A lysine on a helix near the C-terminal end of the target, Nuc, stands out in this site: in the starting model, it lies among glutamates on the second helix of a 92-residue minibinder.

Target sequence: MKYLLIVLCITSLACSSNEPFDNSSLLPPVQTESTGKSSVVKITKVIDGDTMDVRFEDGTIDRVRLLGVDTPETNAKNKSNEYRDITDLKCLTRWGDKSDDYARTVLDGKEVRLVFDDEAGERGYYGRLLAYIELDGYDFNESLISRGYARVYEEGTSSREKRYLSMQGKAILLGIGLWGDCIN

Starting binder: MDLLKRLARRALKFPDKEFRAFVEETMEEAIEQGSEIGLVAIAEYTLAAYEEAEPEKREFVKRVLEDFLEATEGIEGEELDRIKERARRALQ

Here is the predicted structure of the unmutated complex.
């Protein structure tokens, strides 16, 4: 019991241990295997925290919607029942802006791997590509969850949903990101 | 107040799918790492949630706890055996 927070911190990217934290220990184990294809692309424009434009090696440009995550709205109203008990919609809008800034800082102009998910299909309702983004061996979609920039998007299909729900649970319990700032 | 009880009460507000995912992923990580401390921690967390749960949620948490006991069958540890026995008694 007294060790539950220690276990959560050891497995969390955001926690500092008493020894040098090795980012290589945060690489997803191979157990989260996608049955879909992957492509190396360049991020040409971040639209918002969960949406960006990419350029493929053949020069084709497309728009990606990140699988399994949903960042708060900045230009539309957030809804009081989407982020658990959070009712502070202004706070959610601020975290939508923070999620946008985070995604731009991390991804803009970068070469990344798009990973598709056969269970989700290639494109969503609006024709956007559905994918995970992997950067330097890390799951960017997961980082939105674990850092409290997004909720798990349960309305869609994602083979990584169980892992993302677990990361969201940790973020809520530890008060990380929007889960700490917007809940009081 | 006991920190464990506070965390368990917060977690009981999670949708069932999220509660189950947290327990299962934490258990699976502890098994992979060979961590008895991790298994004991998540077992105590889940048992505390069972004991704190309102009637509507109690049946769901019972199933999560039973699945934990089944998934850890054959994994031995002095402290782990103690918490598993406490869980079995509580489930009666």
């Amino acid at each position: 019991m007294k060790y539950l927070l220690i276990v959560l911190c050891i497995t969390s990217l955001a926690c500092s241990s008493n020894e040098p934290f090795d980012n290589s220990s945060l690489l997803p184990p191979v157990q989260t295997e996608s049955t879909g294809k992957s492509s190396v692309v360049k991020i040409t424009k971040v639209i918002d925290g969960d949406t960006m434009d990419v350029r493929f090696e053949d020069g084709t440009i497309d728009r990606v919607r990140l699988l399994g995550v949903d960042t708060p709205e900045t230009n539309a109203k957030n809804k009081s029942n989407e982020y658990r008990d959070i009712t502070d919609l202004k706070c959610l809008t601020r975290w939508g802006d923070k999620s946008d800034d985070y995604a731009r800082t991390v991804l803009d102009g970068k070469e990344v791997r798009l990973v598709f998910d056969d269970e989700a299909g290639e494109r969503g309702y609006y024709g956007r590509l559905l994918a995970y983004i992997e950067l330097d061996g890390y799951d960017f979609n997961e980082s939105l969850i674990s850092r409290g920039y997004a909720r798990v998007y349960e309305e869609g299909t994602s083979s990584r949903e169980k892992r993302y729900l677990s990361m969201q649970g940790k973020a809520i319990l530890l008060g990380i990101g929007l889960w700490g700032d917007c809940i009081n | 107040m006991d920190l464990l009880k506070r965390l368990a009460r917060r977690a009981l507000k999670f949708p069932d799918k999220e509660f189950r995912a947290f327990v299962e992923e934490t258990m699976e990580e502890a098994i992979e790492q060979g961590s008895e401390i991790g298994l004991v921690a998540i077992a105590e967390y889940t048992l505390a949630a069972y004991e704190e749960a309102e009637p509507e949620k109690r049946e769901f948490v019972k199933r999560v706890l039973e699945d934990f006991l089944e998934a850890t069958e054959g994994i031995e540890g002095e402290e782990l055996d103690r918490i598993k026995e406490r869980a079995r008694r509580a489930l009666q």

All structures and outcomes here are computed, and none has been tested in the laboratory. Each mutant is made from, and compared with, the best binder so far, called the baseline.

What does Arg10Lys do in the binder's first helix?

This mutant is predicted to bind much more tightly and becomes the baseline. Arg10 only grazes target Leu173, whereas Lys10 rests against it and hydrogen-bonds to the backbone of target Ile172. The charge is the same, so the gain probably reflects a better fit for lysine's smaller tip.

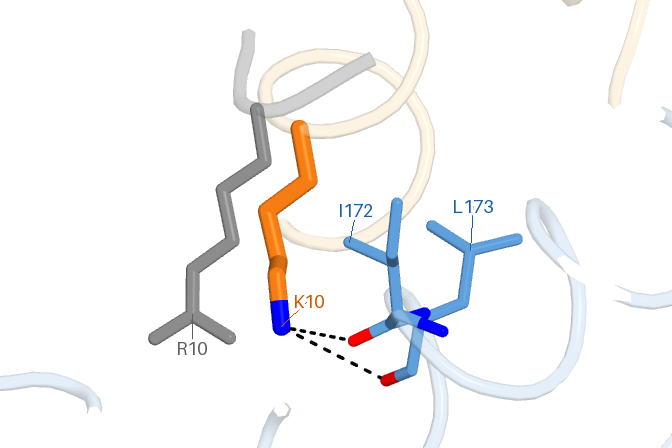
Arg10Lys, with the old side chain in gray, the new one in orange, and target Ile172 and Leu173 in blue. These views use one predicted model apiece and draw its polar contacts as dashes; only those that persist from model to model count as bonds in the text.

How does Glu24Gln, in the second helix, fare?

Predicted binding is sharply reduced, so Glu24 stays. The glutamate lies against target Lys162 and forms a salt bridge with it. Glutamine is similar in size but neutral, which suggests that the charge matters, although the mutant cannot be placed reliably on the target.

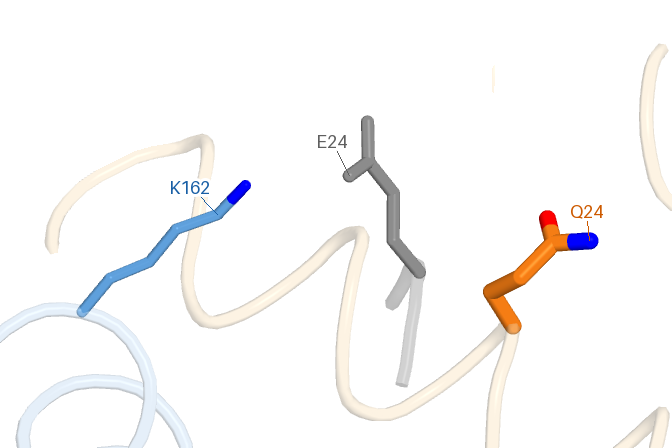
Glu24Gln beside target Lys162.

What follows from Ala21Gln, one turn earlier?

The mutant is predicted to bind far more weakly and is dropped. Ala21 sets its methyl group against target Lys162. The modelled complex becomes uncertain with glutamine, plausibly because the longer side chain has no room between the helices.

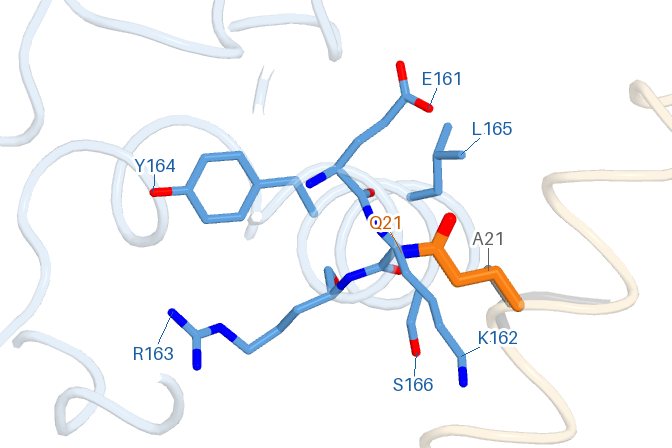
Ala21Gln laid onto the earlier design's pose, with target residues Glu161 through Ser166.

What if Glu18Arg in the second helix is combined with Glu44Thr in the third?

Predicted binding is greatly reduced, and neither is kept. Glu18 forms a salt bridge with target Arg84, touches Leu165, and hydrogen-bonds to Gln168 and the backbone of Gly169; binder Glu44 has no lasting contact in this baseline. A positive charge facing Arg84 is the likelier culprit, but the substitutions are not tested separately and yield no dependable complex.

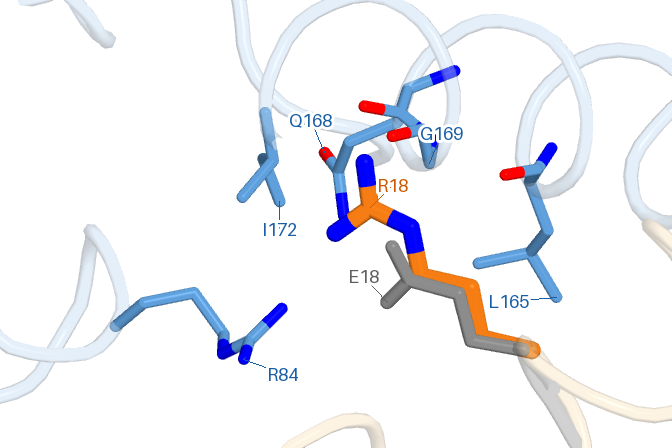
Glu18Arg laid onto the earlier design's pose, near target Arg84, Leu165, Gln168 and Gly169.

How does the binder respond to Lys17Phe in its second helix?

It is predicted to bind much more weakly, so Lys17 remains. The lysine forms salt bridges with target Glu154 and Glu161 while leaning on Leu165. Where the phenylalanine would sit is uncertain, but its ring cannot pair with these acids, which may explain the loss.

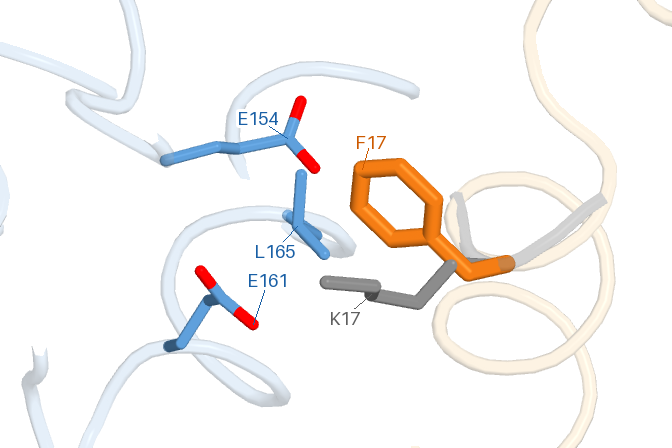
Lys17Phe laid onto the earlier design's pose, with target Glu154, Glu161 and Leu165.

What about Leu4Ile, early in the first helix?

Predicted binding is essentially unchanged, and the baseline keeps leucine. Leu4 has no consistent partner at this stage, while Ile4 reaches target Met1. That touch at the very end of the target chain seems to add little.

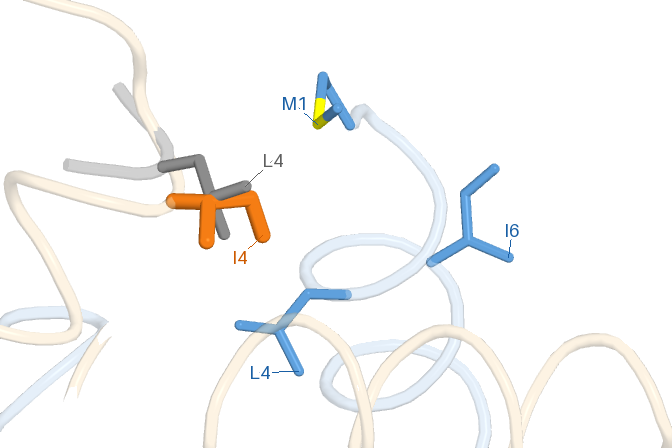
Leu4Ile with target Met1, Leu4 and Ile6.

What happens with Ala21Ser in the second helix?

Predicted binding is strongly reduced, and alanine stays. Ala21 nestles against target Lys162, but the serine mutant has no trustworthy bound arrangement. Serine adds only a hydroxyl, so bulk may not be the whole story: like glutamine, it could bring a polar group into a snug space without a suitable partner.

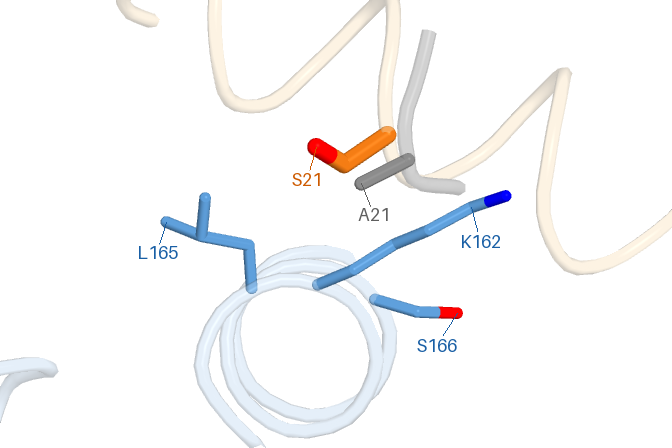
Ala21Ser with target Lys162, Leu165 and Ser166.

How do Glu25Val in the second helix and Asp81Glu in the fifth fare together?

The mutant is predicted to bind more tightly, and both substitutions enter the baseline. Glu25 lies against target Lys162, Arg163 and Ser166, with a salt bridge to Lys162. Val25 gives up the bridge and Arg163 but still touches Lys162 and Ser166. Binder position 81 has no persistent contact in either form, so valine's compact, nonpolar shape is the likelier cause, though the pair cannot establish that.

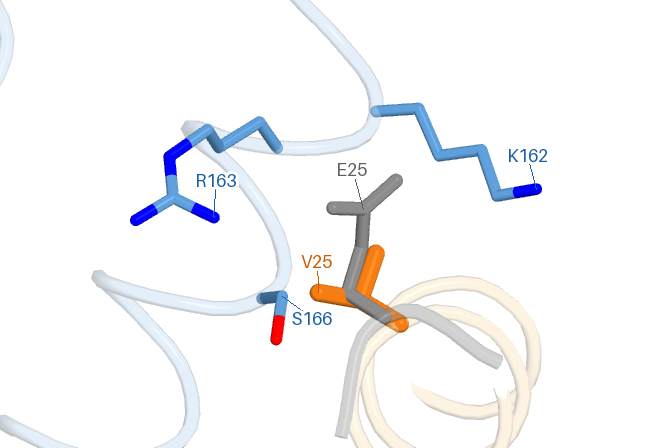
Glu25Val with target Lys162, Arg163 and Ser166.

What does Ala21Gln do on this baseline?

Once more the mutant is predicted to bind far more weakly and is set aside. Ala21 still meets target Lys162, and glutamine again leaves the binder's placement in doubt. Having valine one turn away apparently makes this position no more tolerant.

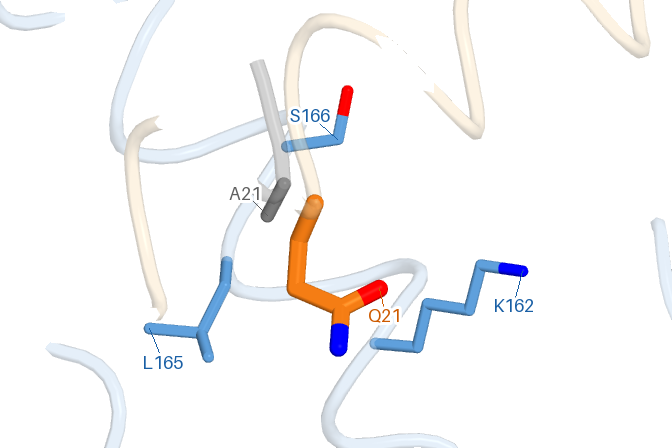
Ala21Gln with target Lys162, Leu165 and Ser166.

And Glu28Gln, farther along the second helix?

Predicted binding is about the same, and Glu28 is retained. Its salt bridge with target Lys162 disappears, and glutamine finds no stable replacement. The contrast with Glu24Gln suggests that salt bridges to the same lysine can differ greatly in worth, perhaps because binder Glu24 also packs closely against it.

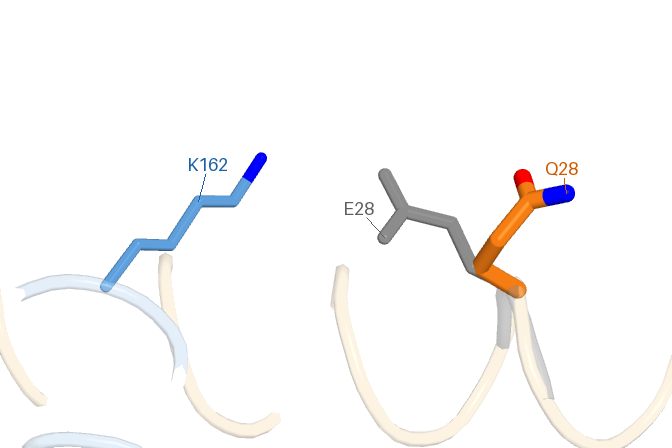
Glu28Gln beside target Lys162.

What is the effect of Val25Ser in the same helix?

Predicted binding is greatly reduced, so valine stays. Serine only brushes target Lys162 and Ser166, which valine sits against. Elsewhere, binder Ala21 gains contact with target Leu165, but binder Lys10 loses its packing and backbone hydrogen bond with target Ile172. Position 25 seems to need more nonpolar surface than serine offers.

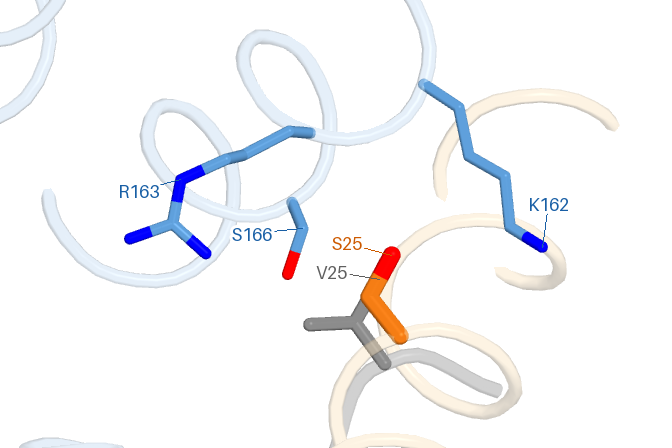
Val25Ser with target Lys162, Arg163 and Ser166.

What comes of pairing Val25Trp with Val40Met in the third helix?

This mutant is predicted to bind much more weakly and is not kept. Trp25 touches target Arg163 as well as Lys162 and Ser166, while Met40 loses valine's contact with target Tyr3. Binder Ala21 picks up target Leu165, but binder Glu29 loses its salt bridge to Arg163. The large ring may disturb that bridge, though either substitution could be responsible for the outcome.

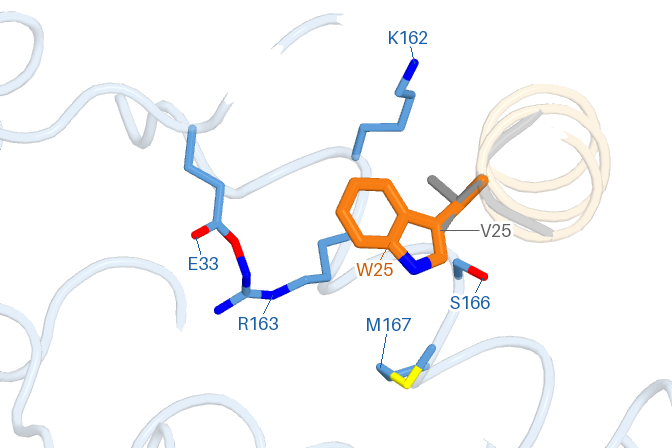
Val25Trp, with the old binder laid onto the new pose, near target Lys162, Arg163, Ser166 and Met167.

How does Ala41Val, in the third helix, compare?

Predicted binding is roughly unchanged, and the baseline stands. Ala41 touches target Tyr3 and Val7; Val41 holds no regular contact, while binder Ala21 gains one with target Leu165. Either these changes offset each other or those N-terminal contacts contribute little.

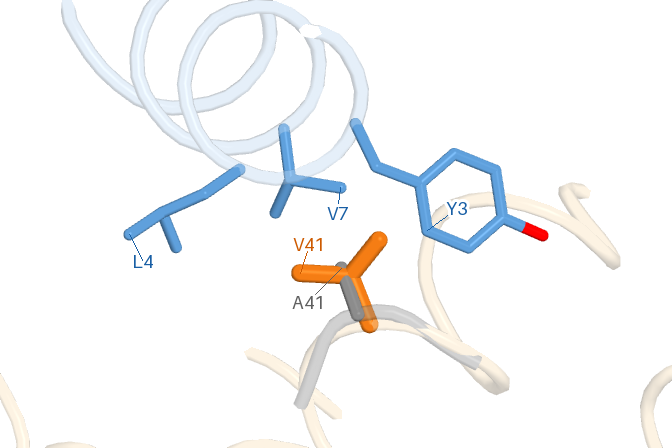
Ala41Val with target Tyr3, Leu4 and Val7.

What if the second helix carries both Val25Glu and Glu29Val?

Predicted binding is sharply reduced, and both are discarded. Glu25 adds target Arg163 to valine's contacts with Lys162 and Ser166, but forms no salt bridge, and Val29 loses the bridge to Arg163. Binder Lys10 leaves target Ile172 and hydrogen-bonds to the Leu173 backbone instead. Target Lys2 pairs with binder Glu44 but also comes near the like charge of binder Arg86. Losing Val25 and the Glu29 bridge may both hurt, in unknown proportions.

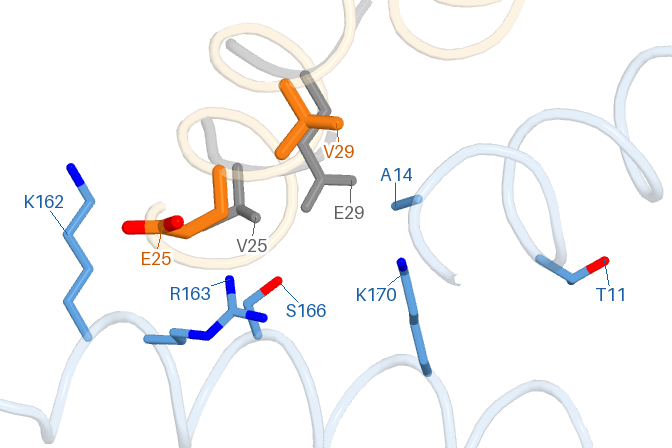
Val25Glu and Glu29Val with target Lys162, Arg163, Ser166 and Lys170.

What does Tyr45Phe do in the third helix?

Predicted binding is improved, and the substitution is kept. Tyr45 contacts target Leu4 and Leu173, while Phe45 retains only Leu173. The contacts alone do not explain the gain; possibly a ring without a hydroxyl better suits these nonpolar surroundings.

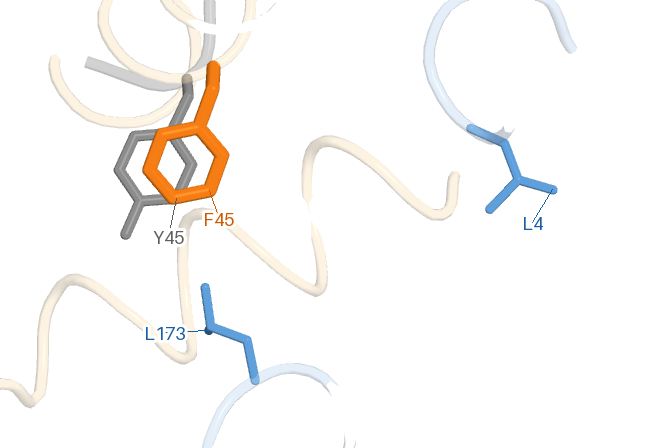
Tyr45Phe with target Leu4 and Leu173.

Which design is best overall?

The binder carrying Arg10Lys, Glu25Val, Asp81Glu and Tyr45Phe is predicted to bind far more tightly than the start, and its interface is modelled with confidence.

Its sequence is: MDLLKRLARKALKFPDKEFRAFVEVTMEEAIEQGSEIGLVAIAEFTLAAYEEAEPEKREFVKRVLEDFLEATEGIEGEELERIKERARRALQ

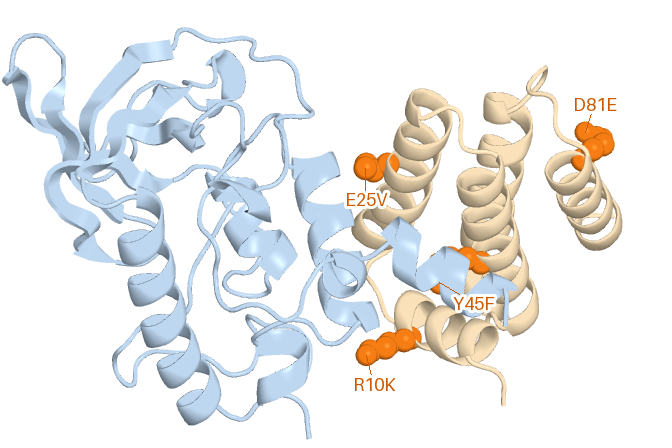
The final complex, with the target in pale blue, the binder in pale orange, and side chains that differ from the start as orange spheres.

What does this target want from a binder?

The predictions favor a helix that matches the charges on and around the target's stretch from Glu161 to Leu173. Binder Lys17 pairs with target Glu154 and Glu161, and binder Glu24 with target Lys162. Binder Glu18, facing target Arg84, and binder Glu29, facing target Arg163 and Lys170, also look worth keeping acidic, though each is changed only in a double mutant.

Between these charges, the models prefer compact nonpolar side chains: alanine at binder position 21 and valine at 25. Around target Leu173, they favor binder Phe45 and Lys10, the latter also reaching the backbone of target Ile172. Binder Phe14 and Phe22 cover the same patch but are untested, while positions 4, 28 and 41 tolerate the modest changes tried.

The predictions argue against removing the charge at binder position 17 or 24, putting a larger or polar residue at 21, and using serine at 25. With less certainty, they also disfavor a positive charge at 18, a bulky ring at 25 and loss of the acid at 29.